# Editing a minibinder against a protein-serine/threonine kinase

The target is a protein-serine/threonine kinase from Euteleostomi, possibly a single domain of it.

Target sequence: MFLRQELPIRLANILKEISLLPDNLLRMPSVQLVQSWYIQSLQELLDFKDKGAKDAKAVYDFTDTVIQIRNCHNDVIPTMAQGVIEYKESFGVDRVTSQNVQYFLDRFYMSHISIRMLLNQHPLLFCGKGSTSHRKHIGASAAAH

Starting binder: NEKEKAKAKAQEIFDKYDEAIKNAKTEEKKEALSAHKAKMQSHAEFDFEEFEDEEDLQLVIQDLQASFIVPVLLLN

This is the structural model for those sequences.
């Protein structure tokens, strides 16, 4: 199953990039909060991986975990932006630091969107999400990839 | 229809970029804001092609608004 293998790798890569931020930015409350969301999501996936692969229960538990991760991460972009605001208000920012932080934010945005697209490819999310109106997109989305 | 509403909201954000660029005090700041606007326009085009449902489109707009505030603050 592609998502089970790929998602932990993507989350770990984002955590690595966050850890490379300037120390005073990384210490901001909002940045710590974002980092904690990614750490928790990675831990949940690793704990699930140890439970083995049963048919219906394993699919349900993994799907529930994917839904929790997607919901937990709805605010990562505005919360990271708040962290940059906290940093500027506390320390000010010179031009070089401003450019480096902006470069990180651009990449962080793309990483977040990429993960959300990956999560939306999980077929049972389409079924759960479309409980009132199924399925017009499952075939089309798969075909677009 | 929800996608067109989201695109209209995104255009409002990009109009705010234009006003910030017009009001920037130095040529260097104008160039930096223009580069960020172009990058965020490219992100928005990609996102509107990839996301269709209302929840995802609302997140795209939320993220664009958050991303606009930061370069204005960092460059001023």
């Amino acid at each position: 199953m592609f998502l089970r293998q790929e998602l932990p790798i993507r989350l770990a890569n984002i955590l690595k990039e966050i850890s490379l931020l300037p120390d005073n930015l990384l210490r901001m409350p909002s940045v710590q909060l974002v980092q904690s969301w990614y750490i928790q999501s990675l831990q949940e996936l690793l704990d699930f991986k140890d439970k083995g692969a049963k048919d219906a229960k394993a699919v349900y538990d993994f799907t529930d975990t994917v839904i929790q991760i997607r919901n937990c991460h709805n605010d990562v972009i505005p919360t990271m932006a708040q962290g940059v605001i906290e940093y500027k208000e506390s320390f000010g920012v010179d031009r070089v630091t401003s450019q480096n932080v902006q470069y990180f934010l651009d990449r962080f945005y793309m990483s977040h969107i990429s993960i959300r697209m990956l999560l939306n490819q999980h077929p049972l999310l389409f079924c759960g999400k479309g409980s009132t109106s199924h399925r017009k997109h499952i075939g089309a989305s798969a075909a677009a990839h | 229809n929800e996608k067109e509403k989201a695109k209209a909201k995104a255009q409002e954000i990009f109009d705010k970029y234009d006003e910030a660029i017009k009001n920037a005090k130095t040529e260097e700041k104008k160039e930096a804001l223009s580069a960020h606007k172009a990058k965020m326009q490219s992100h928005a085009e990609f996102d509107f092609e990839e996301f269709e449902d209302e929840e995802d489109l609302q997140l795209v707009i939320q993220d664009l608004q958050a991303s606009f505030i930061v370069p204005v603050l960092l460059l001023n």

All structures and effects described here are a model's predictions, unverified by experiment.

## Mutant 1: F51Y

The F51Y edit is predicted to leave the binder far less able to bind the target. In the parent, the best design so far, loop residue F51 rests against the target's I113, R116 and M117. Tyrosine adds only a hydroxyl, yet the mutant cannot be placed reliably on the target. The site may lack room for a larger ring, though no contacts are available to confirm this. F51 stays.

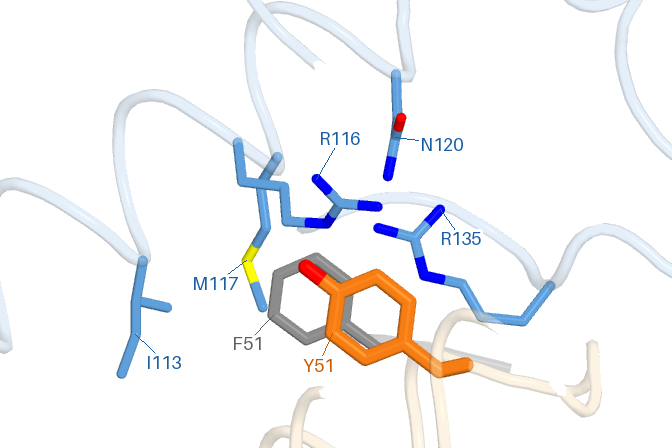
F51Y, with the old side chain in gray, the new one in orange, and target residues including I113, R116 and M117 in blue. Each close-up shows one of several predicted models, with close polar atoms joined by dashes; only those that persist from model to model count as bonds in the text.

## Mutant 2: L59A

With L59A in place, the target is expected to be engaged less well than by the parent. On binder helix 3, L59 lies against the target's N74 and R116, whereas alanine only grazes R116. The binder's F51 and V70 also lose their packing on target I113 and V84, respectively, so leucine's bulk may help seat the wider interface. L59 is retained.

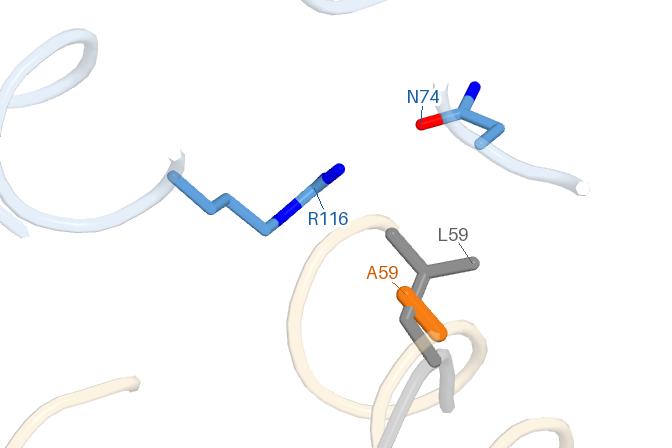
L59A beside the target's N74 and R116.

## Mutant 3: S67M

The S67M mutant seems, in the model, to bind more strongly than the parent. Serine on helix 3 scarcely reaches the target's I77 and Y109, while methionine packs against both and against L105. Covering this hydrophobic patch probably explains the gain. Elsewhere, binder H36 gains a hydrogen bond to target D106, and binder V70 loses its packing on target V84. This mutant becomes the parent.

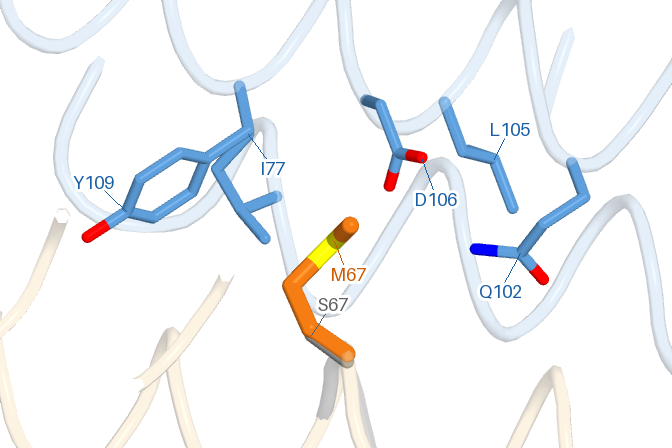
S67M with the target's I77, L105 and Y109.

## Mutant 4: E28D

Judged against the parent, the E28D mutant's predicted hold is neither firmer nor looser. E28, on helix 2, forms a salt bridge with the target's R95, which the shorter aspartate hardly reaches. That pairing apparently contributes little. The parent keeps E28.

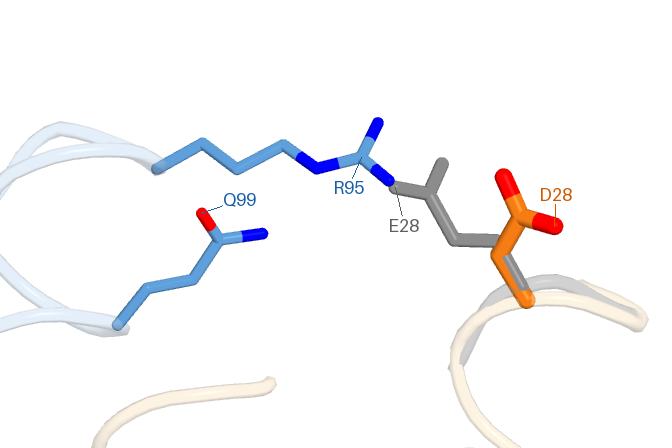
E28D near the target's R95 and Q99.

## Mutant 5: L59T

The L59T edit is expected to make the binder less able to bind. Leucine's packing against target N74 gives way to glancing contact with N74 and R116. Like alanine, threonine appears too short to span the gap from helix 3, and the edit is dropped.

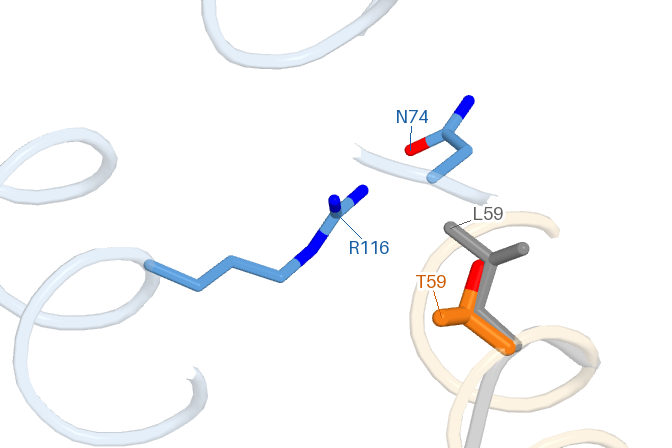
L59T beside the target's N74 and R116.

## Mutant 6: H36Q

With H36Q in place, the modelled binder engages the target better than the parent does. Histidine on helix 2 hydrogen-bonds to the target's Q102 and D106 and leans on Q102. Glutamine keeps only the bond to D106. Its flexible amide may make that bond more comfortably, but the contacts alone do not explain the gain. H36Q is carried forward.

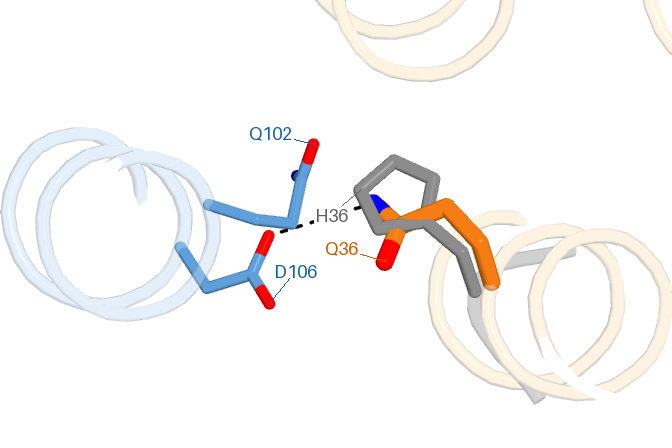
H36Q with the target's Q102 and D106.

## Mutant 7: D47W

The prediction suggests that D47W binds far less strongly than the parent. D47, on helix 2, hydrogen-bonds to target Y109 and touches I113. Tryptophan keeps only the I113 contact. Although new contacts form elsewhere, binder Q36 loses its bond to target D106, and binder F51 comes away from I113. The large ring probably crowds a site suited to a small polar group. D47 stays.

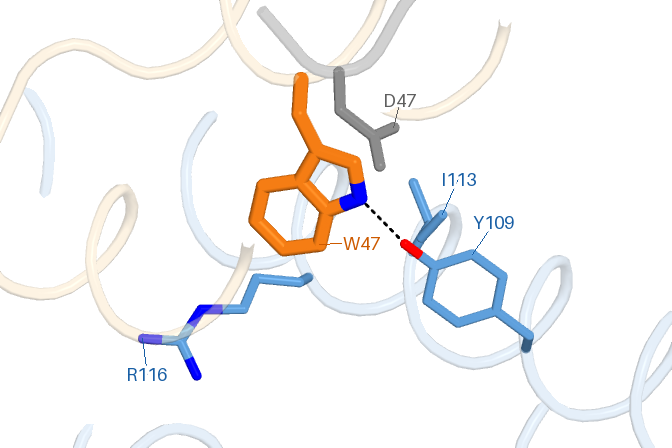
D47W among the target's Y109, I113 and R116.

## Mutant 8: E52D

Compared with the parent's, the E52D mutant's computed grip is about the same. Glutamate in this binder loop has no lasting contact with the target, and aspartate merely brushes the target's K136. There seems little to gain or lose here, and the edit is not kept.

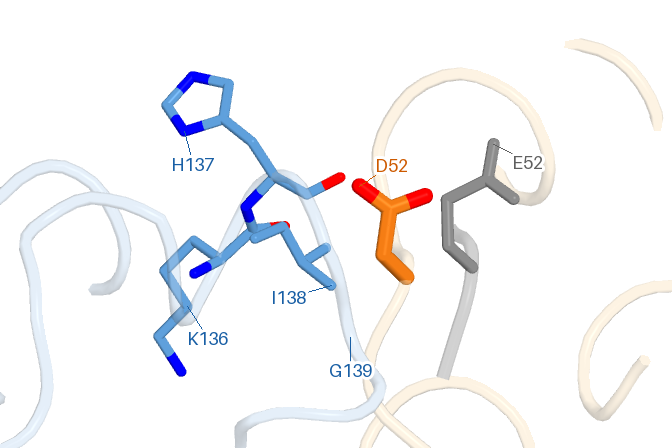
E52D near the target's K136, H137, I138 and G139.

## Mutant 9: M67K

The M67K edit is predicted to leave the binder much less able to bind. The parent's methionine sits against target I77, L105 and Y109, but with lysine no dependable bound arrangement emerges. The two side chains are similar in length, so the likely cost is burying a charge among hydrophobic groups. M67 stays.

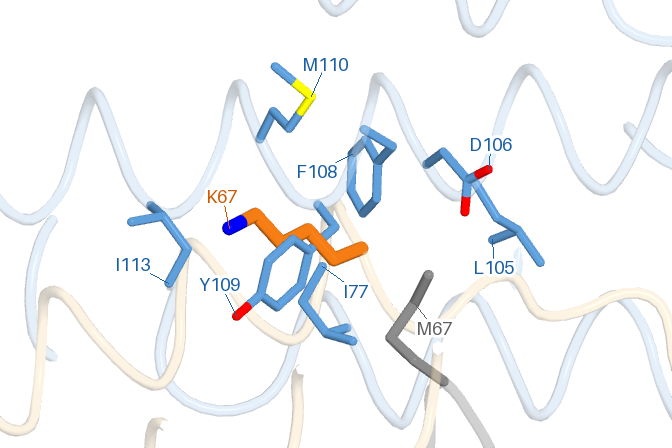
M67K laid onto the parent's pose, with target residues including I77, L105 and Y109.

## Mutant 10: M67S

With M67S in place, predicted engagement is far worse than the parent's. Restoring serine gives up the packing on target I77, L105 and Y109, leaving a faint touch on Y109. Binder L59 gains contact with target R116, evidently too little to compensate. The reversal supports the value of filling this patch, and the parent stands.

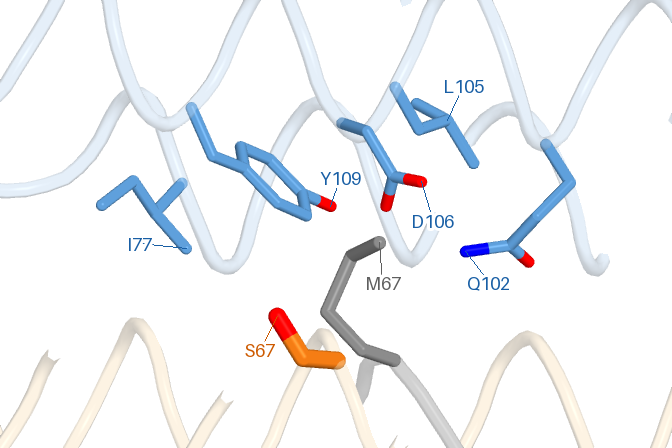
M67S with the target's I77, L105 and Y109.

## Mutant 11: D56Y

In the model, D56Y appears to bind less strongly than the parent. D56, on helix 3, makes salt bridges to the target's R70 and R116 and a hydrogen bond to N120. Tyrosine hydrogen-bonds to R116 and lies against R116 and N120, but cannot pair charges.

The binder also shifts. Its D47 gains a salt bridge to R116, among other new contacts, while its Q36 and K39 let go of target D106. An acid at position 56 probably helps fix the binder's placement. D56 is retained.

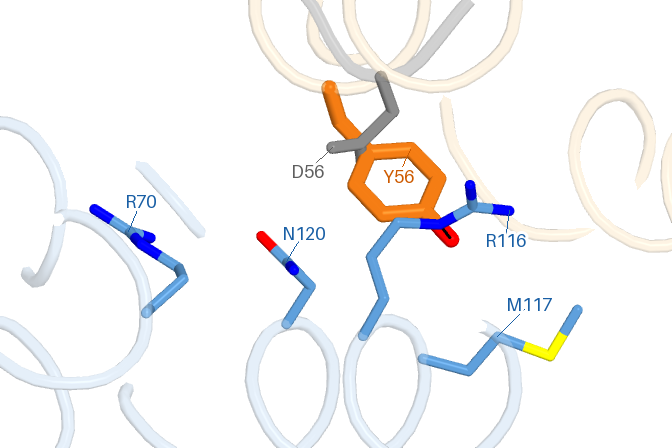
D56Y among the target's R70, R116, M117 and N120.

## Mutant 12: F51W

Set against the parent, the F51W mutant has a far looser predicted hold. Tryptophan still meets target R116 and M117 but trades I113 for N120. Along binder helix 2, Q36 and K39 lose contacts with target D106, and D47 loses its bond to target Y109. Together with F51Y, this suggests that the loop's site fits phenylalanine closely and resists larger rings. F51 stays.

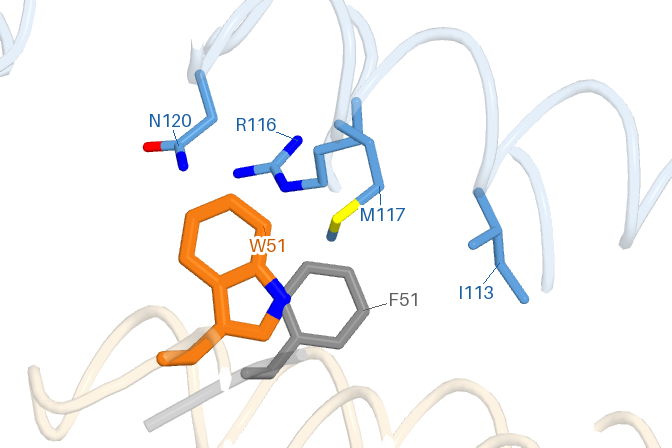
F51W with the target's I113, R116, M117 and N120.

## Mutant 13: M67F

The M67F edit is expected to reduce the binder's ability to bind sharply. Phenylalanine touches the same target residues as methionine: I77, L105 and Y109. However, despite some gains elsewhere, the binder's M40, A66 and Q36 lose contacts with target Y109, I77 and D106, respectively. A rigid ring may displace neighbors that a flexible chain accommodates, so hydrophobicity alone seems insufficient. The edit is dropped.

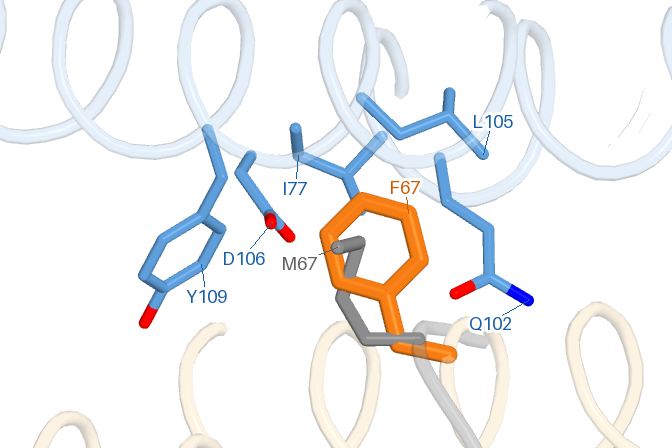
M67F with the target's I77, L105 and Y109.

## Mutant 14: E50A

With E50A in place, the target is predicted to be engaged about as well as by the parent. At this helix 2 position, both glutamate and alanine rest on target M117, so the acid appears dispensable. Binder L74 loses contact with target V101 at no evident cost. The parent is unchanged.

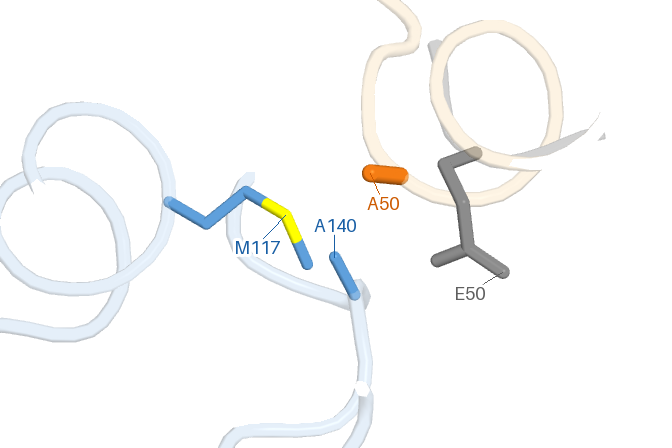
E50A near the target's M117 and A140.

## Mutant 15: E50N

The E50N mutant is computed to bind more strongly than the parent. Asparagine lies against target M117 just as glutamate does, so the contacts offer no explanation. Removing the charge is unlikely to be the whole reason, since alanine does that without benefit. E50N joins the parent.

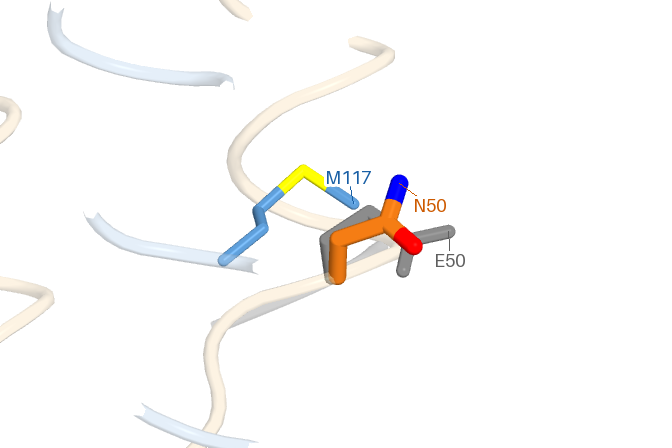
E50N beside the target's M117.

## Mutant 16: P71A

Relative to the parent's, the P71A mutant's modelled hold is firmer. Proline on helix 3 presses on target Q102, which alanine only skims. The binder's Q36 and L74 now pack against Q102, with L74 leaving target V93, and binder L73 gains a backbone hydrogen bond to target K88. Proline interrupts helical hydrogen bonding, so alanine may let the end of the helix settle better. P71A is carried forward.

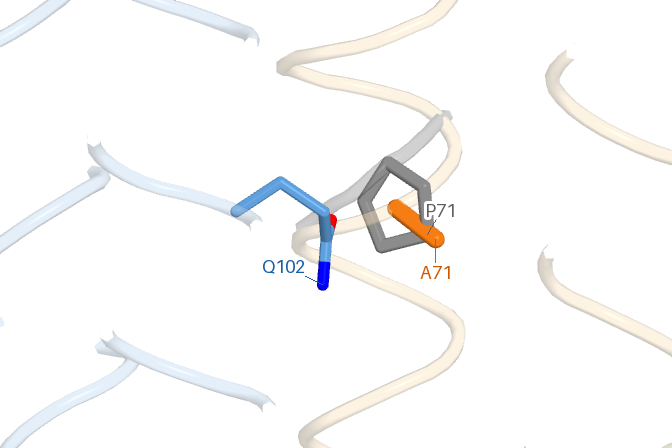
P71A beside the target's Q102.

## Mutant 17: M67K

On the updated parent, M67K is again predicted to leave the binder far less able to bind. Lysine keeps contact with target Y109 but not I77 or L105. The binder's M40 and D47 also lose packing on target Y109 and I113, respectively, and new contacts elsewhere do not make up the loss. Charge again appears unsuited to this patch. M67 stays.

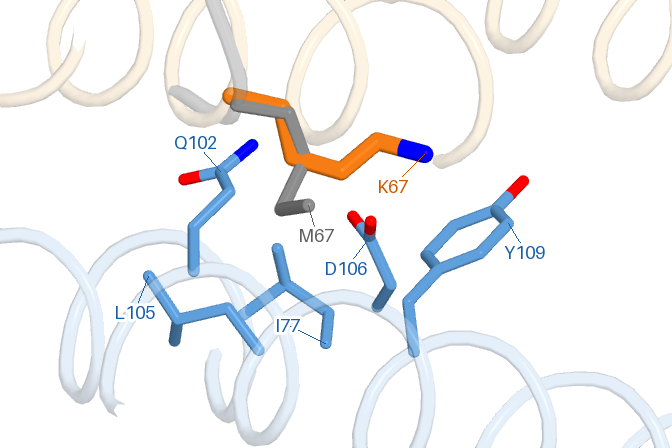
M67K with the target's I77, L105, D106 and Y109.

## Mutant 18: F46I

With F46I in place, modelled engagement roughly matches the parent's. F46, on helix 2, lies against target M117, while isoleucine makes only marginal contact. The ring's packing seems to add little, and the edit is not adopted.

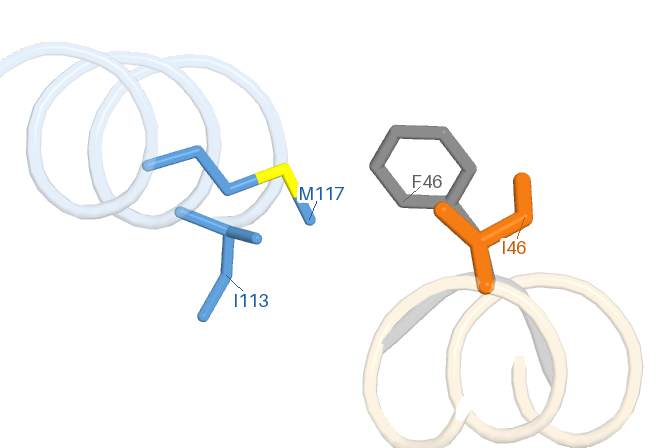
F46I near the target's I113 and M117.

## The final design and what the target favors

The best design carries H36Q + E50N + S67M + P71A. It is predicted to bind far better than the starting binder, with a confidently modelled interface.

Final sequence: NEKEKAKAKAQEIFDKYDEAIKNAKTEEKKEALSAQKAKMQSHAEFDFENFEDEEDLQLVIQDLQAMFIVAVLLLN

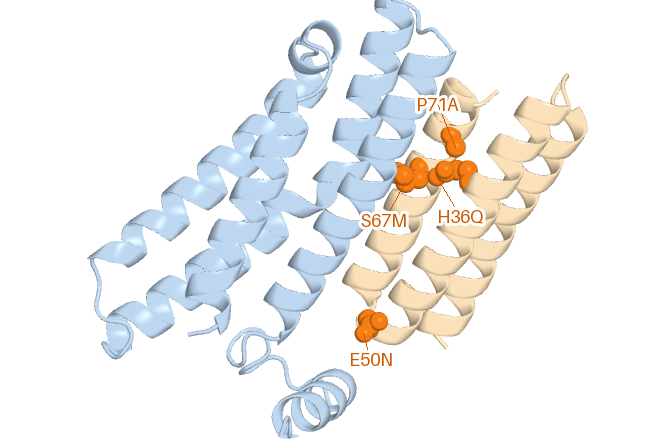
The whole final complex, with the target in pale blue, the binder in pale orange, and side chains that differ from the start as orange spheres.

The predictions favor hydrophobic side chains matched in shape to their sites. Binder position 67 does best with flexible methionine against target I77, L105 and Y109. Position 51 prefers phenylalanine against target I113, R116 and M117, and position 59 prefers leucine's reach toward target N74. The binder's V70, L73 and L74 extend the interface around target V84, though they are untested.

Among polar positions, the predictions favor aspartate at 56, facing target R70 and R116, aspartate at 47, bonded to target Y109, and glutamine at 36, bonded to target D106. They also favor asparagine at 50, for unclear reasons, and helix-friendly alanine over proline at 71. Positions 28, 46 and 52 tolerate the edits tried.

The predictions argue against larger rings at 51, bulky aromatics in place of the acids at 47 and 56, shorter side chains at 59, and a small, charged or rigid aromatic residue at 67.